# Fitting a helical minibinder to an antiporter regulatory subunit

A protein surface that mixes greasy side chains with charged ones poses a double problem: a partner must cover the first closely without stranding the second. Here that surface belongs to a cation:proton antiporter regulatory subunit from Halobacteriales, and the partner is a 69-residue minibinder. All structures and binding changes below are computed, with no measurement to confirm them.

Target sequence: MTVYETELPGVGRKYELELDDDRLVVVVHHDGDRDVYRRAPDAGERPPNSGGRSSTAGETTHLFCLRDEQARKLGAVLEGAYFQPVALDSVEVPVGDALIEWYRLPADAPLAGGRLGDANVREATGATLLAVRRDGETHPSPDPDFELLAGDWVVALGARDEQKELKELVTGE

Starting binder: HETPRERLRREYRELEEELKEYIEDAREIYGDSPELEDAKKMMYIIALAKVWKNFPGMTFKEAFDEVNQ

Folding the sequences together gives this model.
């Protein structure tokens, strides 16, 4: 049994597991969320005959979403609950000697309610802000007057130590 | 002789072309939907970041504006 893995740049990684009659598709997002889908068999496979209703060929149905913590617990349960869970770190995208990372502004973020330009991200950290993601919408290369809000995801390029500084700036740690 | 801005655009377009397969993979999941358009935006910005890293005389905003005219 093979798990097929495909990168979805900017989104995360897609994993496909063939089941007996279906495919299970899991998207592990850069923020750690997992979306789980069922995909019906493609056209030309033996038609199902149960219930008198044909499946739509290639149909993808969203089943559920799991947060990173919930996904790790479900994995342990499915595997029989005995292994040391390894943190799935899907939040890094290498770019030469640098990384692209995602950070969420917490409810009490120091930067929340302020303008992006006032944060001086590059000057304070060395990292370069690429985008802000809010409510499922990506705002590429936002202007300095862009207002940051709690719950926003900042997406930045920087060396590992620059990313550490950015994380502290964003989260208030 | 190719200017830095012309080279940026050319290199970005090469990566953008490579994204077509990834976009089709995303379309299989999302369909023609706002979620697909959002995923495409993120794919494009990451591709631009990869190219831009080699152009130190240009800000990321300048590079972004250059490829989006």
């Amino acid at each position: 049994m093979t798990v097929y893995e495909t990168e979805l740049p900017g989104v995360g990684r897609k994993y496909e597991l063939e089941l007996d009659d279906d495919r299970l598709v899991v998207v592990v997002h850069h923020d750690g969320d997992r979306d789980v889908y069922r995909r019906a068999p493609d056209a030309g496979e033996r038609p199902p005959n149960s219930g008198g209703r044909s499946s739509t060929a290639g149909e993808t149905t969203h089943l559920f979403c799991l947060r990173d913590e919930q996904a790790r617990k479900l994995g342990a349960v499915l595997e029989g609950a005995y292994f040391q869970p390894v943190a799935l770190d899907s939040v890094e995208v290498p770019v030469g000697d640098a990384l692209i990372e995602w950070y969420r502004l917490p409810a009490d973020a120091p930067l929340a309610g302020g303008r992006l330009g006032d944060a001086n991200v590059r000057e304070a950290t060395g990292a370069t802000l690429l985008a802000v993601r809010r409510d499922g919408e990506t705002h590429p290369s936002p202007d300095p007057d862009f207002e940051l809000l709690a719950g926003d995801w900042v997406v930045a390029l920087g060396a590992r130590d620059e990313q550490k500084e950015l994380k502290e700036l964003v989260t208030g740690e | 002789h190719e200017t830095p801005r012309e080279r940026l655009r050319r290199e970005y377009r090469e990566l953008e072309e490579e994204l077509k397969e990834y976009i089709e993979d995303a379309r299989e999941i999302y369909g023609d939907s706002p979620e697909l358009e959002d995923a495409k935006k993120m794919m494009y910005i990451i591709a631009l970041a990869k190219v831009w890293k080699n152009f130190p005389g240009m800000t990321f905003k300048e590079a972004f504006d250059e490829v989006n005219q």

The binder's second helix lies across target strands bearing V95, I100, W102 and L130, with its D38 paired to target R133. Its third helix reaches target P140, S141 and D143. Each candidate edits the binder's best version so far, the working design.

## K53N and F60Y

K53 rests on target V95, and F60 on target T128, L130 and S141. Should the binder carry K53N and F60Y, its predicted affinity will hold about steady, so neither is kept. Both new residues touch the same partners, suggesting room for the added hydroxyl, although binder K61 loses a backbone hydrogen bond to S141.

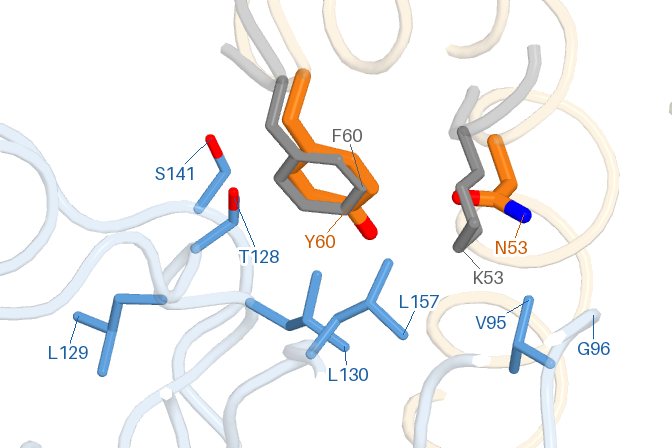
K53N and F60Y near target V95, T128, L130 and S141, with old side chains gray, new ones orange and target residues blue. Throughout, dashed lines are the polar contacts of just the one model drawn; the description keeps to bonds found in a majority of the models.

## I29L and K41Y

I29 has no steady partner, while K41 leans on target T138. With I29L and K41Y, predicted binding goes down, and both are dropped. The pose shifts, L29 meets target A87, and Y41 touches target R133 and T138. Binder D38 loses its hydrogen bonds to T138, perhaps because the ring crowds this polar cluster.

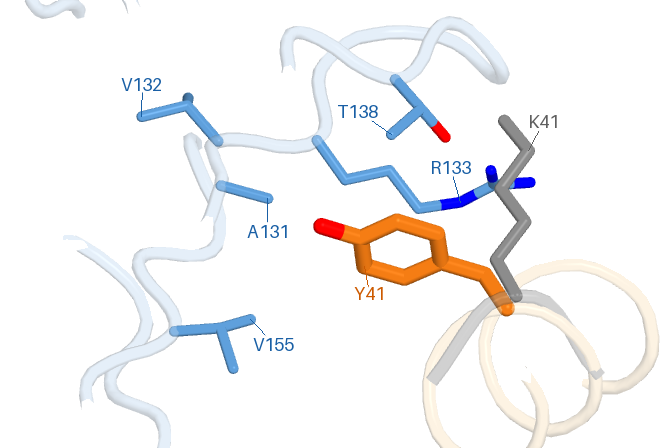
K41Y near target R133 and T138, with the old binder laid onto the new pose.

## Y30F, M42S and I46S

Y30 makes no lasting contact, M42 covers target W102, T138 and V155, and I46 covers target I100 and W102. On this prediction, Y30F, M42S and I46S would make binding much weaker, and they are discarded. No reliable pose emerges. Small, polar serines probably leave the patch around W102 uncovered.

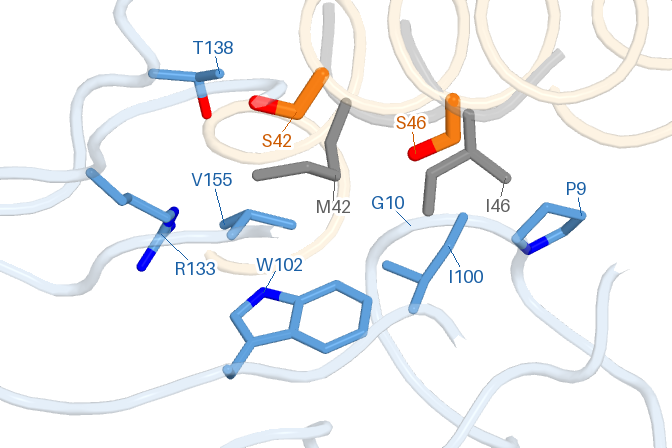
M42S and I46S near target I100, W102 and V155, modelled on the earlier pose.

## E28K and K53R

E28, in the first helix, has no regular partner, and K53 touches target V95. Built from the working design, the variant with E28K and K53R is the stronger predicted binder and takes its place. In a shifted pose, R53 adds a contact with target L157 and a salt bridge to target D97. Arginine's reach may explain the gain, though K28, still without a partner, also alters the binder's charge.

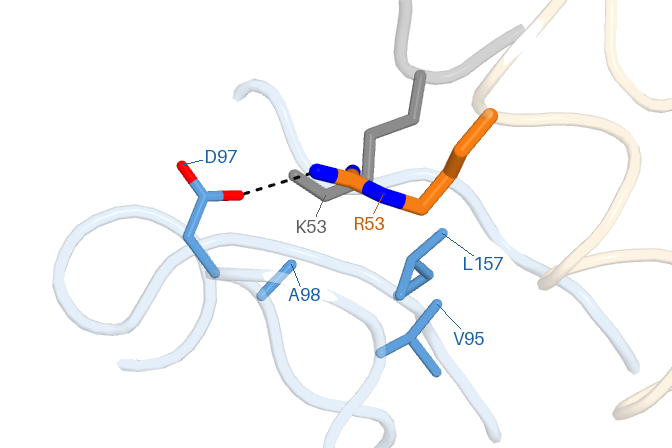
K53R near target V95, D97 and L157.

## Y30F and E35Q

Y30 now lies against target F83, while E35 has no steady partner. Against the working design, Y30F and E35Q are predicted to give a poorer binder, and are set aside. Neither new residue holds a contact. The hydroxyl may help seat the ring, but the lost negative charge could also matter.

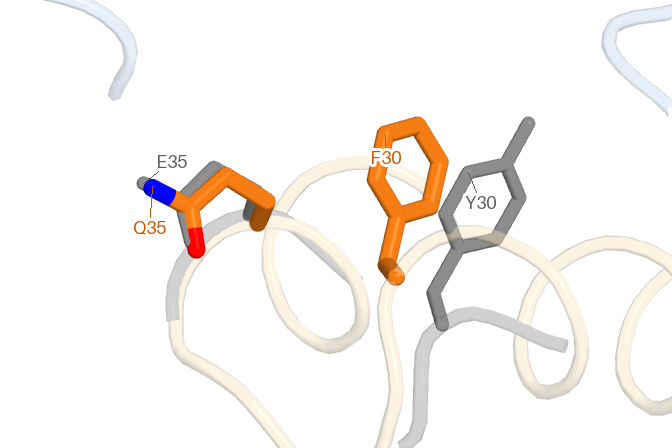
Y30F and E35Q, with the old binder laid onto the new pose and no target residue near enough to draw.

## I29E and W52Y

I29 still lacks a partner, and W52 covers target T128 and L157. For predicted binding, I29E and W52Y are of little consequence, and the working design stands. E29 finds no partner, while Y52 keeps both contacts and hydrogen-bonds to target R122. That bond may offset the smaller ring.

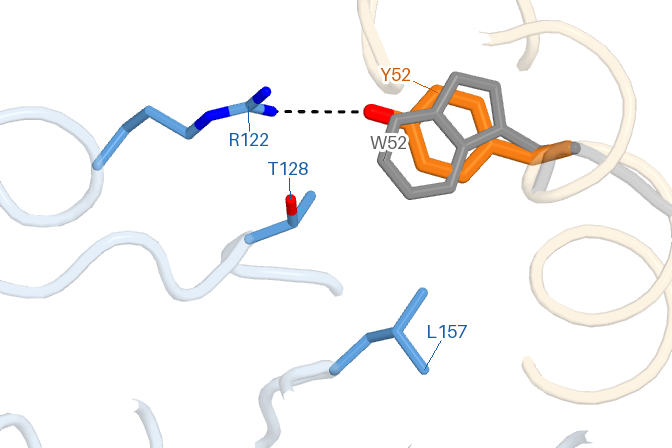
W52Y near target R122, T128 and L157, with the old binder laid onto the new pose.

## I45L, K50E and F60M

I45 touches target L130 and P140, K50 touches target V95, and F60 covers target T128, L130 and S141. Should the binder carry I45L, K50E and F60M, its predicted affinity will fall sharply, so none is kept. The complex has no dependable pose to inspect. Reshaping two side chains over L130 while reversing a charge may disturb too much at once.

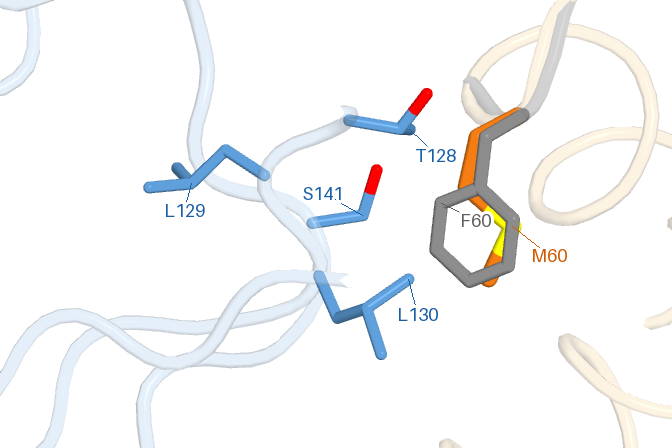
F60M near target T128, L130 and S141, modelled on the earlier pose.

## Y22N, A39F and Y44R

Y22 and Y44 have no steady partners, and A39 touches target F83. With Y22N, A39F and Y44R, predicted binding goes up, and all three carry forward. N22 meets target Y82 and hydrogen-bonds to the F83 backbone, F39 rests on target P85, and R44 stays unengaged. Binder D25 also bonds to Y82, and binder Y30 reaches P85. The gain plausibly comes from this wider grip on the target's loop and adjoining helix.

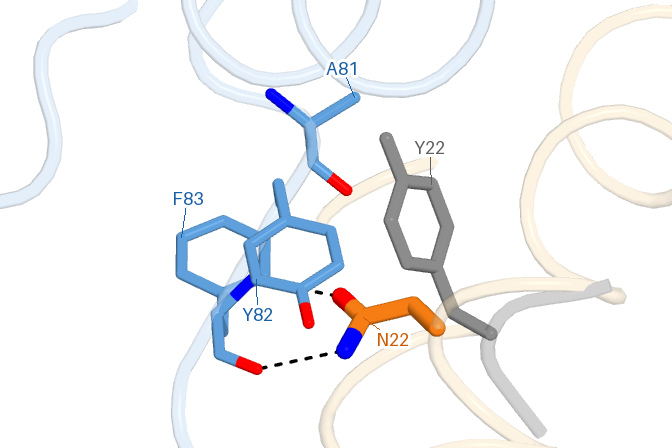
Y22N near target A81, Y82 and F83, with the old binder laid onto the new pose.

## N22R and K50F

N22 holds target Y82 and the F83 backbone, while K50 lies on target V95. On this prediction, N22R and K50F would make binding weaker, and both are dropped. F50 keeps V95, but R22 loses the loop, and binder D25 releases target K73 and Y82. Arginine is probably too long to reproduce asparagine's close backbone bond.

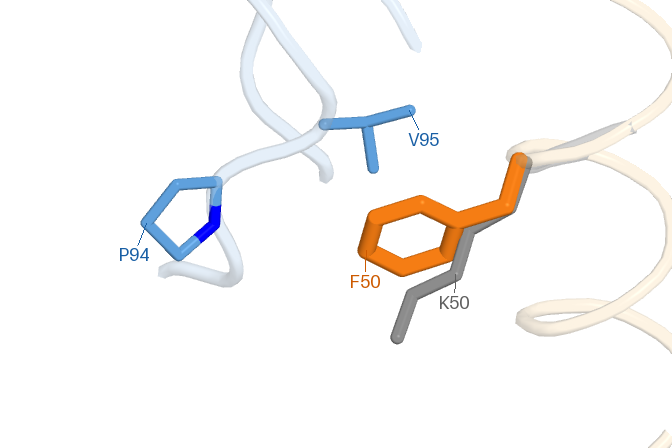
K50F near target P94 and V95, with the old binder laid onto the new pose.

## I29Q and R53V

I29 now touches target P85. R53 contacts target V95 and L157, bonds to the V95 backbone and pairs with target D97. The variant with I29Q and R53V is a stronger predicted binder than the working design, and succeeds it. Q29 only grazes target Q84, and V53 keeps just V95, while binder D38 picks up target G136 and binder I46 regains target W102. These contacts do not readily explain the gain, but the D97 salt bridge appears dispensable.

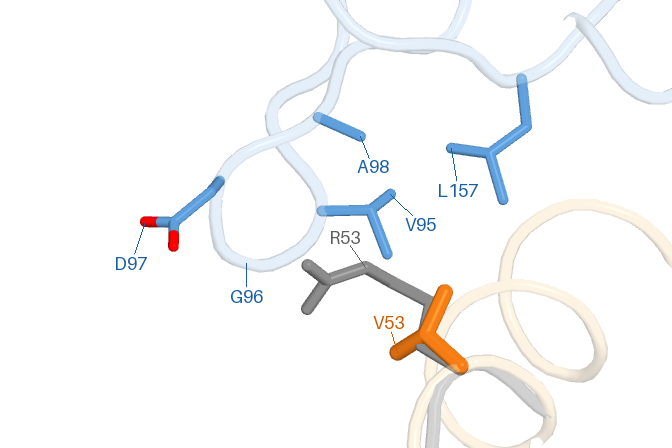
R53V near target V95, D97 and L157.

## K41H and I45V

K41 pairs with target E137 and leans on T138, while I45 covers target L130 and P140. Against the working design, K41H and I45V are predicted to give a far poorer binder, and are discarded. H41 bonds to target R133 instead, V45 merely brushes target T138 and V155, and binder D38 loses part of its hold on the target. Short, mostly neutral histidine is probably a poor substitute for lysine beside E137.

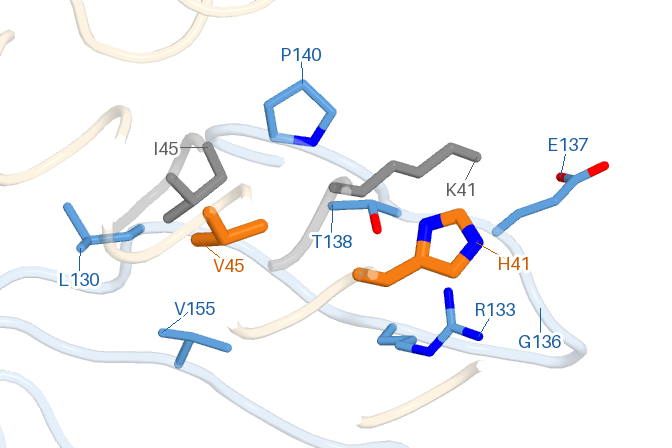
K41H and I45V near target L130, R133, E137 and T138.

## M42F and I46V

M42 sits among target L88, W102, T138 and V155, and I46 among target F83, V93, I100 and W102. For predicted binding, M42F and I46V are very harmful, and neither is kept. F42 retains only L88 and W102, and V46 only I100. A rigid ring and a shortened chain seem unable to follow this surface.

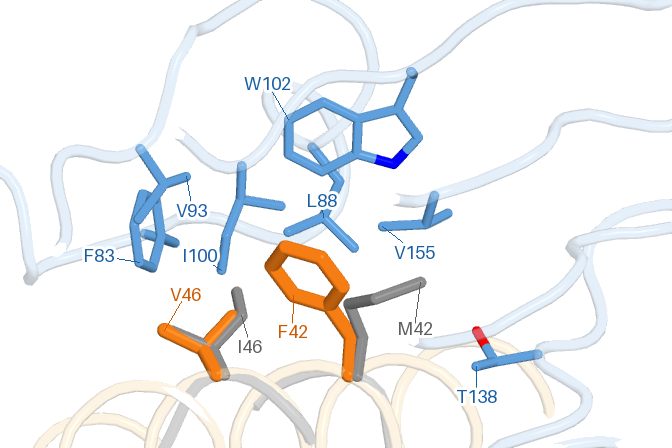
M42F and I46V near target L88, I100, W102 and V155.

## Q29T, M42H and K50I

Q29 skims target Q84, M42 occupies the patch around target W102, and K50 touches target V95. Should the binder carry Q29T, M42H and K50I, its predicted affinity will drop steeply, so the working design stays. No trustworthy pose is found. A polar ring in methionine's greasy site is a plausible cause, though not an isolated one.

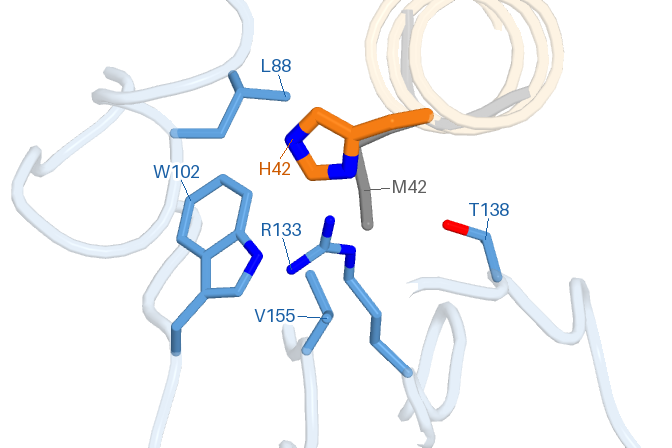
M42H near target L88, W102 and V155, modelled on the earlier pose.

## D25E, M42V and I46M

D25 binds target K73 and Y82, while M42 and I46 flank target W102. With D25E, M42V and I46M, predicted binding goes far down, and all are dropped. E25 keeps K73 but loses Y82, M46 preserves isoleucine's partners, and V42 reaches only target T138. Valine is likely too short to span the patch.

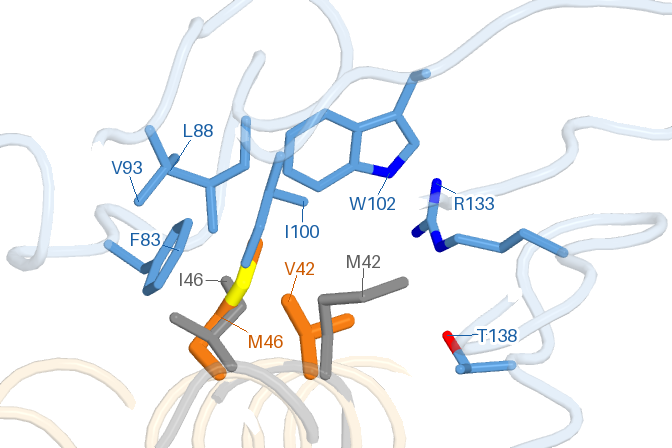
M42V and I46M near target L88, I100, W102 and T138.

## I45A and F60Y

I45 and F60 share target L130, and also touch target P140 and S141, respectively. On this prediction, I45A and F60Y would make binding little different, and neither is adopted. Y60 again keeps phenylalanine's partners, while A45 scarcely reaches P140. Bulk at 45 thus seems optional, at least alongside Y60, which points toward K41H as the larger problem in the earlier pairing with I45V.

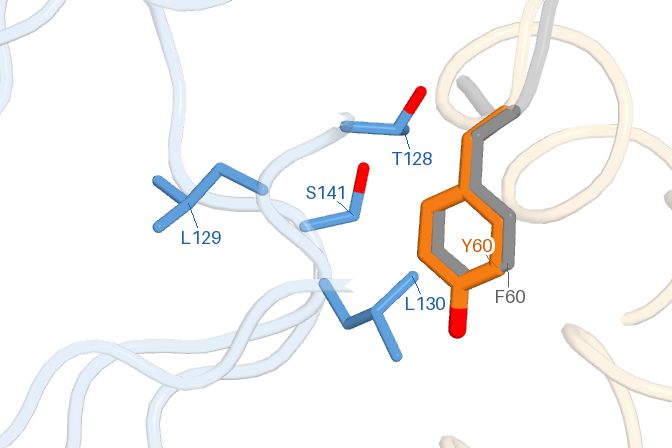
F60Y near target T128, L130 and S141.

## M43L and I45Y

M43 lies on target F83, and I45 on target L130 and P140. Built from the working design, the variant with M43L and I45Y is by far the weaker predicted binder, and is set aside. Its pose cannot be placed with confidence. Tyrosine may overfill position 45, though branched leucine could also fit F83 poorly.

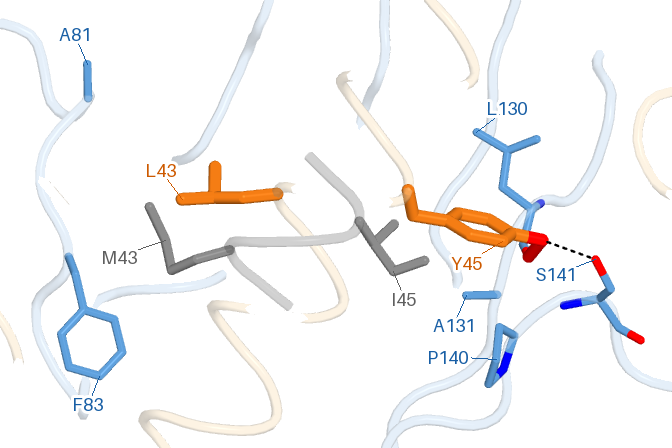
M43L and I45Y near target F83, L130 and P140, modelled on the earlier pose.

## The resulting design

The best design differs from the start by Y22N, E28K, I29Q, A39F, Y44R and K53V. It is predicted to bind far better, with a confidently modelled interface.

Final binder: HETPRERLRREYRELEEELKENIEDARKQYGDSPELEDFKKMMRIIALAKVWVNFPGMTFKEAFDEVNQ

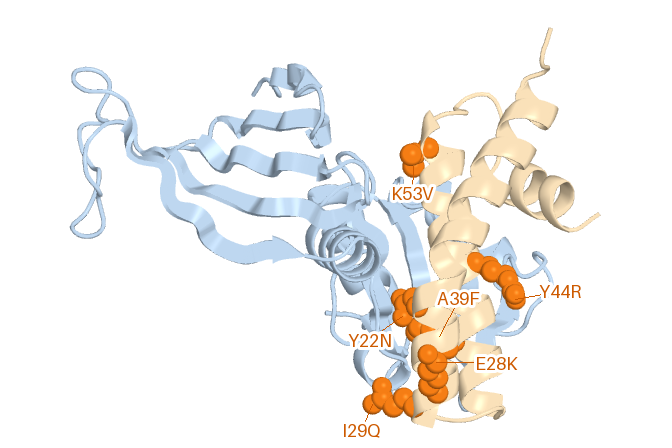
The final complex, with the target pale blue, the binder pale orange and side chains that differ from the start as orange spheres.

## What the target wants

Because edits always come in groups, preferences at single positions are inferences. The predictions favor a hydrophobic center over target W102, with flexible methionine at binder position 42 and a full-sized aliphatic residue such as isoleucine at 46. Every candidate replacing M42 fares far worse.

Beside that center, they favor binder D38 and K41 facing target R133, E137 and T138. On the other flank, they favor short polar N22 and D25 at target K73, Y82 and F83, with aromatic Y30 and F39 over target P85.

Binder positions 52 and 60 suit aromatic rings, tyrosine included. Position 45 can be small, and valine serves at 53 without a salt bridge. Lysine remains the safer choice at 50, since every replacement occurs in a candidate predicted to bind less well. The predictions discourage rings at 41 and 45, short or ring-bearing side chains at 42, and longer ones at 22 and 25.